User: Here are the target, regulatory protein RecX from Sulfuriflexus, and a 64-residue minibinder.

Target: MYDKALRSAANMLARREHSVFELTRKLQQRDFPADVIDKVIATLIADRLLSNERYAESYVRMRSNRGYGPVRIRMEMQERGVEEALIETYLDGAEIDWFGVAREVRVRKFGEGLPEAFEQRAKQMRFLQYRGFTQAHLNAALKGLDD

Starting design: MSYEEALDALAQASSRLSSLASSASSSERAVIREELSEVMEALRRWYRANRPDYDDDDDDDDDD

Predicted structure:
Amino acid sequence: MYDKALRSAANMLARREHSVFELTRKLQQRDFPADVIDKVIATLIADRLLSNERYAESYVRMRSNRGYGPVRIRMEMQERGVEEALIETYLDGAEIDWFGVAREVRVRKFGEGLPEAFEQRAKQMRFLQYRGFTQAHLNAALKGLDD
Amino acid sequence: MSYEEALDALAQASSRLSSLASSASSSERAVIREELSEVMEALRRWYRANRPDYDDDDDDDDDD
């Protein structure tokens, strides 16, 4: 059981970083016993193969590059068991131009032209809000401002 | 070396580190941790290039 669980966890980590919470849930879904999962998790942390800190940095990079905003990324990190101190360090402390990201996301989805009609403007605002940008980011993107 | 052989190597190195943890010097443990890190990086490069074994049910995030 232990060796099979360790190999399963190694396969998951080979695809990308995971949080402790996320990897635990995936091993539970594969019906490994709780005592086996605990031992595998402890071993992987001691090996430095599993790290919430590396996960936090990697997650922010991946999601921001895919055009998601900080409001959504924060919620997703919390759901995946990332500690608040790590969110503060790697999300809030990130040197990411969120205004620029929001603008690029809008242009990619809708084209470079700014929306003039109310219905088009509302549609673009809802989309950017769904992507997790702040009201300030939305306002700037719909006015064509970088900041 | 196959992806399965690399997984076996990682499991063996992890076992060696566990067996040494209480009796080994910090430099001996660091050498094995570096080996583990290198094998994991090789697995990640292999996965990106070759699509690994499918018995792992890991999934992509599907948010759009």
């Amino acid at each position: 059981m232990y060796d099979k669980a360790l190999r399963s966890a190694a396969n998951m980590l080979a695809r990308r970083e995971h949080s402790v919470f996320e990897l635990t849930r995936k091993l539970q879904q594969r019906d490994f016993p709780a005592d086996v999962i605990d031992k595998v998790i402890a071993t992987l942390i001691a090996d430095r193969l599993l790290s919430n800190e590396r996960y936090a940095e990697s997650y922010v990079r991946m999601r921001s590059n895919r055009g998601y905003g900080p409001v959504r990324i924060r919620m997703e990190m919390q759901e995946r068991g990332v500690e608040e101190a790590l969110i503060e360090t790697y999300l809030d402390g990130a040197e990411i131009d969120w205004f620029g990201v929001a603008r690029e996301v809008r242009v990619r989805k809708f084209g470079e032209g700014l929306p003039e009609a109310f219905e088009q403007r509302a549609k673009q605002m809802r989309f950017l809000q769904y992507r997790g940008f702040t009201q300030a980011h939305l306002n700037a993107a719909l006015k064509g401002l970088d900041d | 070396m196959s992806y399965e052989e690399a997984l076996d190597a990682l499991a063996q190195a992890s076992s060696r580190l566990s067996s040494l943890a209480s009796s080994a010097s910090s430099s001996e443990r660091a050498v094995i941790r570096e080996e583990l890190s290198e094998v994991m990086e090789a697995l990640r490069r292999w996965y990106r290039a070759n699509r690994p074994d499918y018995d792992d049910d890991d999934d992509d995030d599907d948010d759009d």

How does this design sit on RecX?

Advisor: Every structure and outcome here is a computed prediction, not a laboratory measurement. The binder lays two helices against RecX and ends in an aspartate-rich tail. On its first helix, Glu4 and Asp8 form salt bridges with target Arg7, while Tyr3 and Ser14 hydrogen-bond to target Asn11 and Asp47, respectively. Its second helix runs across target Leu13, Ala14 and Leu49, with binder Arg33 near one end and Arg44 near the other.

User: What is the predicted binding consequence of changing binder Arg44 to Gln?

Advisor: Reduced binding is predicted. Arg44 forms a salt bridge with target Glu17, hydrogen-bonds to the backbone of target Leu13 and rests against target Ala14. Glutamine is shorter and uncharged, so it probably cannot replace that arrangement, and the candidate has no reliable pose. The starting design stays.

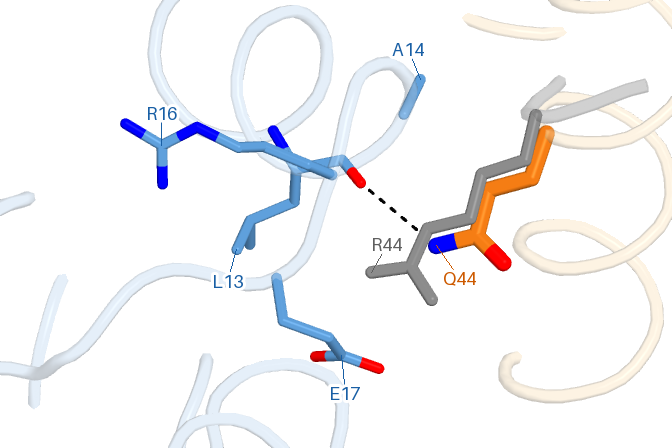
Arg44 to Gln beside target Leu13, Ala14 and Glu17, with the old side chain gray, the new one orange and target residues blue. Each close-up shows one of several predicted models, with close polar atoms joined by dashes; the text follows the consensus of the predictions, so the two can differ.

User: Does Arg33 to Leu, together with Asp60 to Thr, give better predicted affinity than the best design so far has?

Advisor: Yes, better affinity is predicted, and both substitutions carry forward. Arg33, on the second helix, hydrogen-bonds to the backbone of target Ala46 but puts its positive charge close to target Arg48. Leucine gives up that bond and packs against target Asp47 and Arg48 without the repulsion. Tail position 60 has no lasting contact either way. Relieving the repulsion is a plausible explanation, but neither substitution is tested alone.

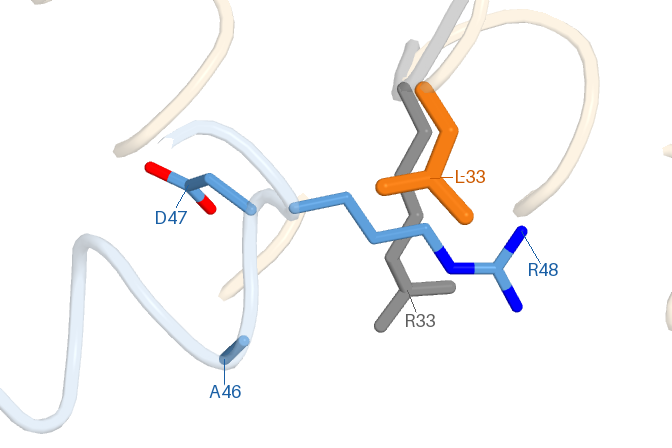
Arg33 to Leu near target Ala46, Asp47 and Arg48.

User: Would a candidate with Leu7 to Gly and Asp62 to Lys be expected to bind less well than the best design so far?

Advisor: Yes, much weaker binding is predicted, with no dependable pose, so both are dropped. Binder Leu7 only grazes target Arg7, Ala10 and Asn11, but glycine could loosen the first helix. In the tail, Asp62 has a backbone hydrogen bond with target Tyr68 and a salt bridge with target Arg72, though it also lies near target Glu76. Lysine would turn the attraction to Arg72 into repulsion. Either substitution could be responsible.

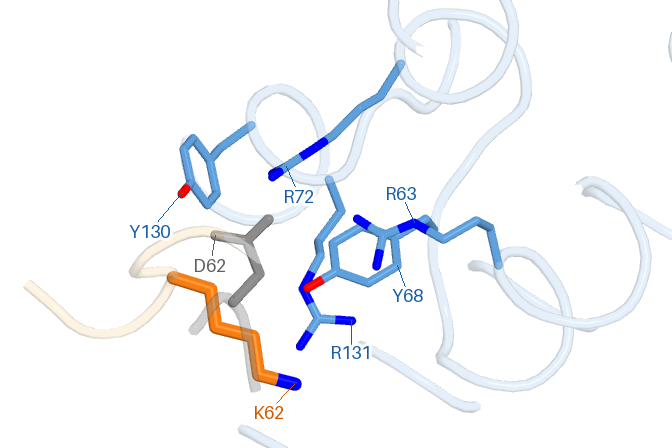
Asp62 to Lys among target Arg63, Tyr68, Arg72 and Arg131.

User: Is the Ser37 to Ala candidate predicted to retain less affinity than the best design so far?

Advisor: Yes, it is predicted to retain far less, and its placement is uncertain. Ser37, on the binder's second helix, makes no consistent contact with RecX, and alanine normally suits a helix, so the contacts do not explain this. Serine stays.

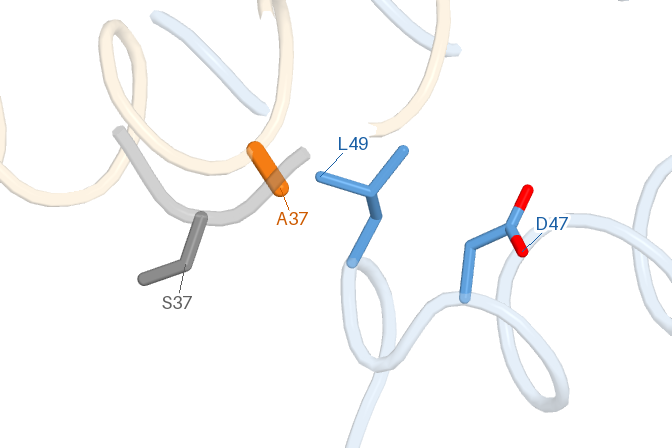
Ser37 to Ala, with target Asp47 and Leu49.

User: If the binder carried Leu43 to Ala, would its predicted binding get stronger?

Advisor: No, it is predicted to weaken sharply, leaving no trustworthy pose. Leu43, on the second helix, only brushes target Ala14. Its bulk may support the nonpolar edge of the interface or the binder's own fold, which a lone methyl group could not do. Leucine is kept.

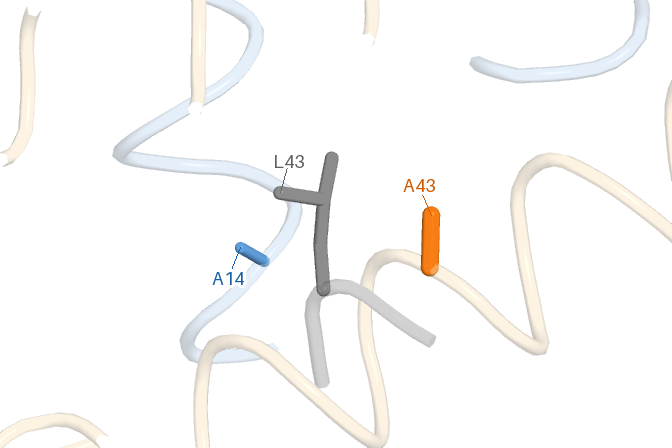
Leu43 to Ala near target Ala14, overlaid on the earlier design's pose.

User: Is the Leu17 to Val candidate predicted to be a stronger or weaker binder than the best design so far?

Advisor: It is predicted to be much weaker, and it cannot be placed with confidence. Binder Leu17 lies against target Asp47. Valine is also nonpolar, but it has less reach, and its branching next to the backbone suits a helix less well. Either could matter, and leucine remains.

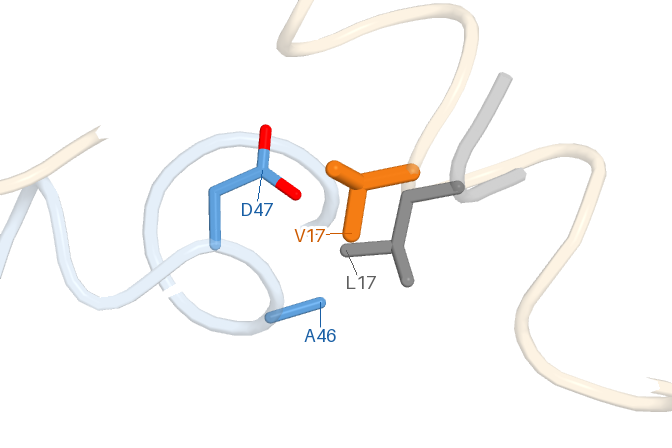
Leu17 to Val beside target Ala46 and Asp47.

User: How is Met40 to Leu expected to affect binding?

Advisor: Reduced binding is expected, so methionine stays. From the second helix, Met40 spans target Leu13, Ala14 and Leu49. Leucine keeps Leu13 and Leu49 but loses Ala14. Binder Tyr3 and Leu43 now pack against that alanine, and binder Arg44 against target Glu17, apparently without making up the difference. Methionine's long, flexible chain probably fits this nonpolar patch better.

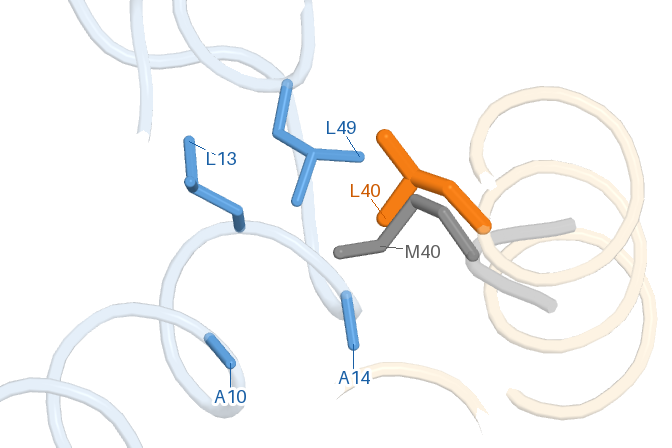
Met40 to Leu among target Ala10, Leu13, Ala14 and Leu49.

User: Does Asp56 to Gln improve on the predicted affinity of the best design so far?

Advisor: No, far poorer affinity is predicted, with no settled pose, and the substitution is discarded. Asp56, in the binder's tail, lightly touches target Arg15 and Arg16. Removing a negative charge near these arginines may cost electrostatic attraction, although such faint contact hardly accounts for so large a drop.

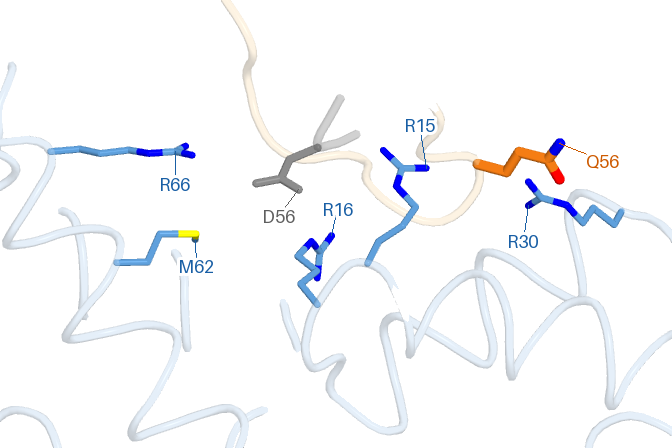
Asp56 to Gln near target Arg15 and Arg16, overlaid on the earlier design's pose.

User: Is a candidate with Arg44 to Glu and Asp57 to Met predicted to bind less well than the best design so far?

Advisor: Yes, much weaker binding is expected, and no convincing pose emerges. Neither is kept. Glutamate would replace Arg44's salt bridge to target Glu17 with a like charge, and its side chain cannot donate a hydrogen bond to the backbone of target Leu13. That fits the glutamine result. However, methionine also removes a tail charge that skims target Arg15, so the loss cannot be assigned to position 44 alone.

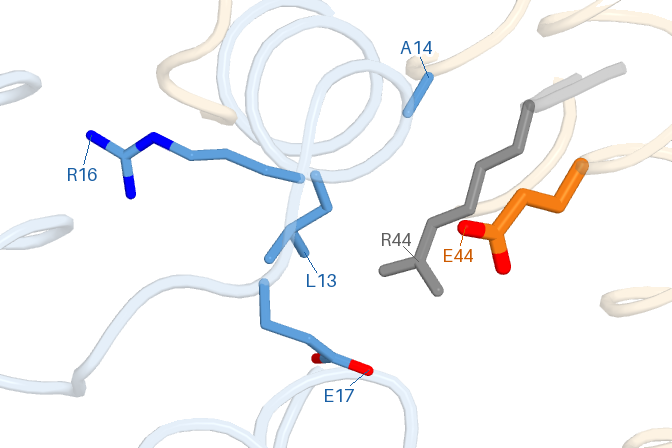
Arg44 to Glu by target Leu13, Ala14 and Glu17, overlaid on the earlier design's pose.

User: Does the Asp57 to Glu candidate retain less predicted affinity than the best design so far?

Advisor: No, it is predicted to hold more, and Glu57 carries forward. Binder Asp57 has just a glancing contact with target Arg15, and glutamate has no persistent contact at all. The negative charge is preserved on a longer side chain, but the contacts do not explain the gain.

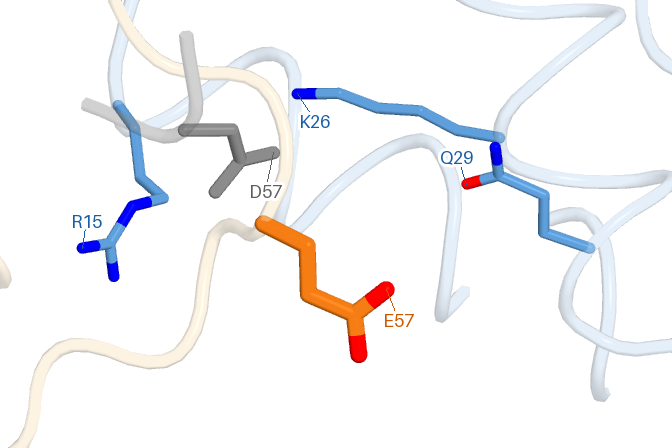
Asp57 to Glu, with target Arg15, Lys26 and Gln29.

User: With Ser14 to Gln, would the binder be expected to bind more strongly?

Advisor: No, it is expected to weaken greatly, and its pose becomes uncertain. Ser14, on the first helix, hydrogen-bonds to target Asp47. Glutamine can donate hydrogen bonds too, but is probably too long for a space that suits a small hydroxyl group. Serine is retained.

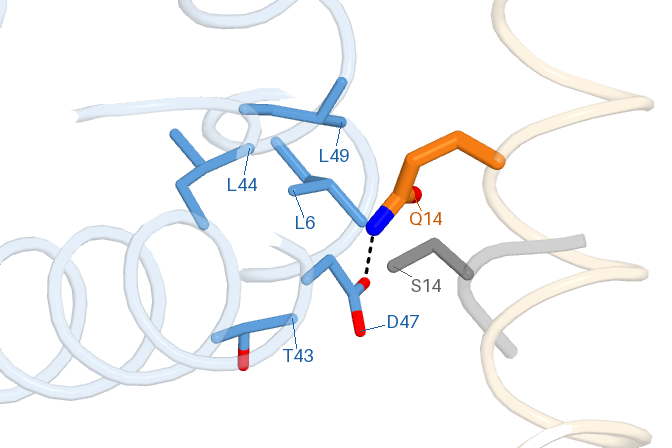
Ser14 to Gln near target Leu6, Thr43, Asp47 and Leu49.

User: Made in the design that now carries Glu57, is Leu43 to Ala predicted to be stronger or weaker than the best design so far?

Advisor: Far weaker is the prediction, again without a reliable pose. Binder Leu43 still only just reaches target Ala14. Seeing the same result in both backgrounds suggests that its bulk matters more than that light contact implies, so it stays.

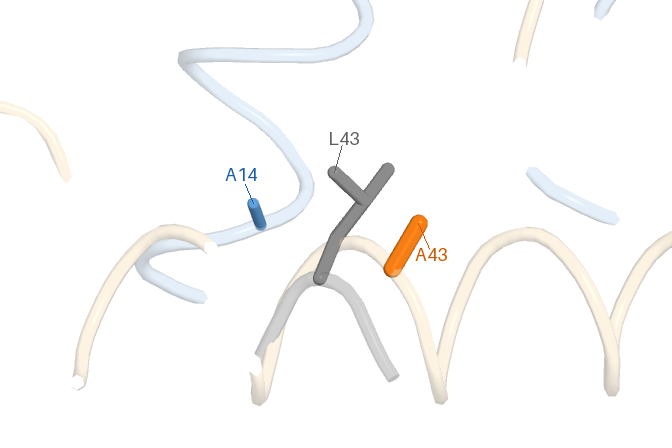
Leu43 to Ala in the Glu57 design, beside target Ala14 and overlaid on the earlier pose.

User: What binding consequence is predicted for Ala11 to Leu?

Advisor: Enhanced binding is predicted, and Leu11 joins the best design so far. Ala11, on the first helix, scarcely reaches target Leu6. Leucine packs against both Leu6 and target Arg7, whose long hydrocarbon stem offers nonpolar surface. That added packing likely outweighs the loss of a salt bridge between binder Asp59 and target Arg16.

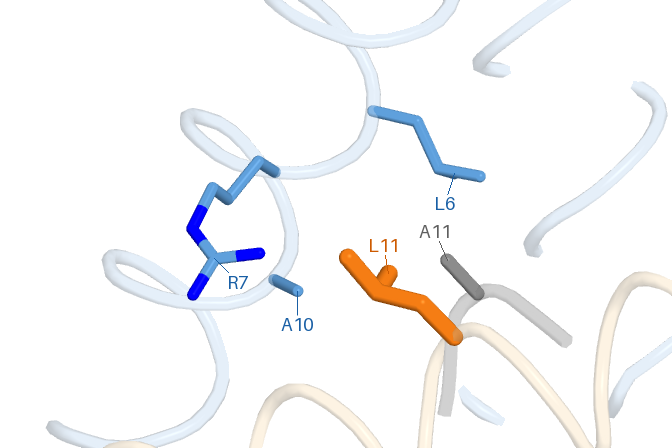
Ala11 to Leu beside target Leu6, Arg7 and Ala10.

User: Does Asp8 to Glu give better computed affinity than the best design so far has?

Advisor: No, the computed affinity is about equal, so Asp8 remains. Either acid forms a salt bridge from the first helix to target Arg7. With glutamate, binder Glu4 loses its own bridge to that arginine, so the extra length seems to rearrange the pairing without improving it.

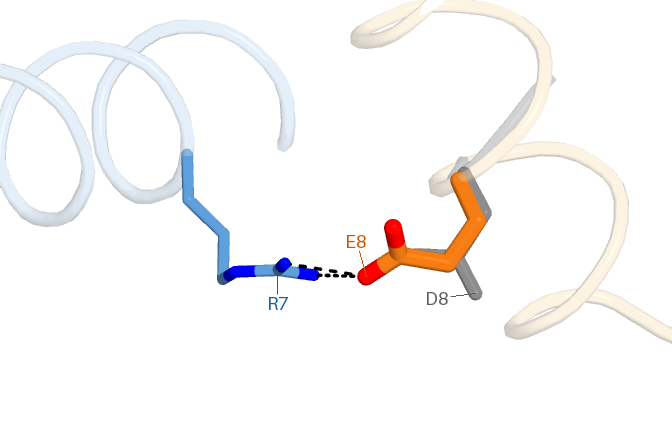
Asp8 to Glu next to target Arg7.

User: Would the Tyr3 to Phe candidate be expected to bind less well than the best design so far?

Advisor: Yes, far weaker binding is predicted, and tyrosine is kept. Binder Tyr3 hydrogen-bonds to target Asn11. Phenylalanine has the ring without the hydroxyl and makes only slight contact there, while binder Tyr47 also loses its packing against target Ala14. The hydroxyl probably helps hold this end of the binder in position.

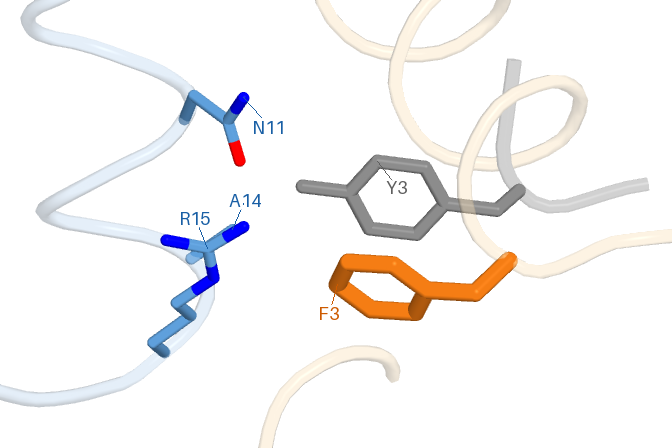
Tyr3 to Phe near target Asn11, Ala14 and Arg15.

User: Is Asp53 to Glu predicted to retain less affinity than the best design so far?

Advisor: No, it is predicted to retain about the same. Neither residue makes regular contact with RecX from this point in the binder's loop, and the charge is unchanged, which fits a neutral result. Asp53 stays.

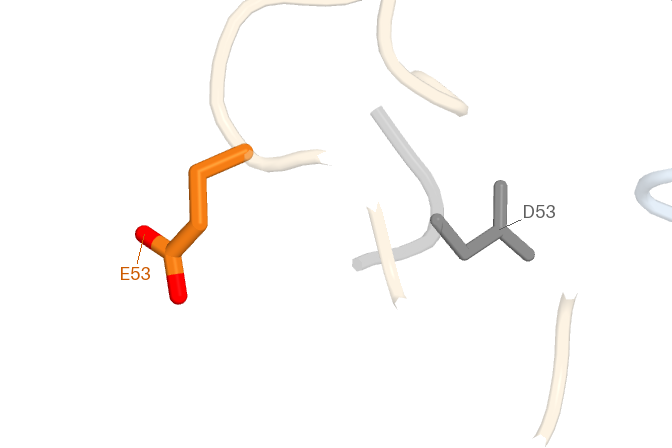
Asp53 to Glu, with the old binder overlaid on the new pose and no target residue close enough to draw.

User: If the binder carried Leu10 to Asp and Asp56 to Tyr, would its predicted binding get stronger?

Advisor: No, it is predicted to weaken severely, with no credible pose, so neither is adopted. Leu10, on the first helix, packs against target Leu49, where aspartate would press a charge onto nonpolar surface. Tyrosine removes a tail charge that lightly touches target Arg15 and Arg80, echoing the glutamine substitution at 56. Both are plausible causes, and this candidate cannot separate them.

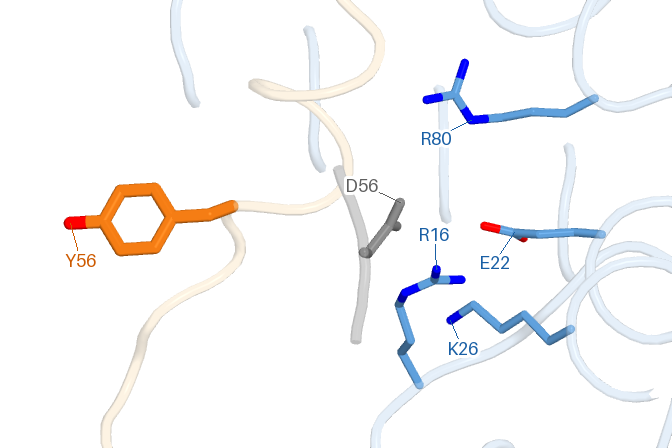
Asp56 to Tyr near target Arg16, Lys26 and Arg80, overlaid on the earlier design's pose.

User: Which design comes out best overall?

Advisor: The one combining Arg33 to Leu, Asp60 to Thr, Asp57 to Glu and Ala11 to Leu. It is predicted to bind far better than the starting design, with a confidently modelled interface that includes a salt bridge from binder Asp63 to target Arg131.

Final design: MSYEEALDALLQASSRLSSLASSASSSERAVILEELSEVMEALRRWYRANRPDYDDEDDTDDDD

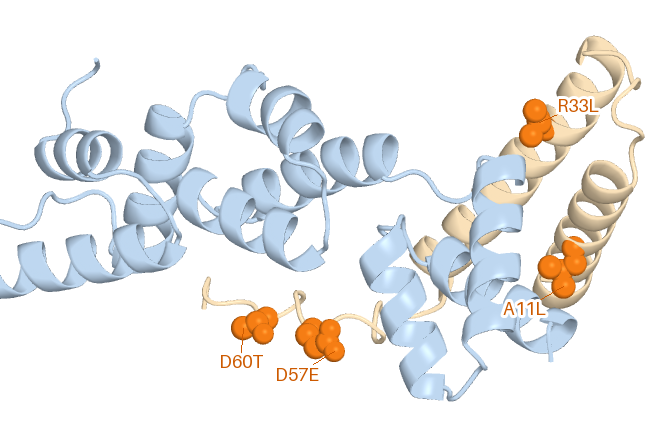
The whole final complex, with RecX pale blue, the binder pale orange and side chains that differ from the start as orange spheres.

User: What does this target want from a binder?

Advisor: The predictions favor two helices with well-fitted nonpolar side chains: binder Met40 across target Leu13, Ala14 and Leu49, Leu11 against target Leu6 and Arg7, Leu17 against target Asp47, and Leu43 by target Ala14. Binder Leu10, Leu33 and Leu36 extend that surface, though none is tested alone.

Around it, they favor specific polar partners: binder Tyr3 for target Asn11, a small Ser14 for target Asp47, Arg44 for target Glu17 and the Leu13 backbone, and acids at 4 and 8 for target Arg7. They also favor binder Ser37 and Glu57, for unclear reasons, and an acid at 56 near the target's arginines.

They argue against shrinking binder Leu17 or Leu43, swapping Met40 for leucine, enlarging Ser14, or removing Tyr3's hydroxyl or Arg44's positive charge. More tentatively, since the evidence comes from paired substitutions, they disfavor glycine at binder position 7, a charge at 10, and positive side chains facing target Arg48 or Arg72.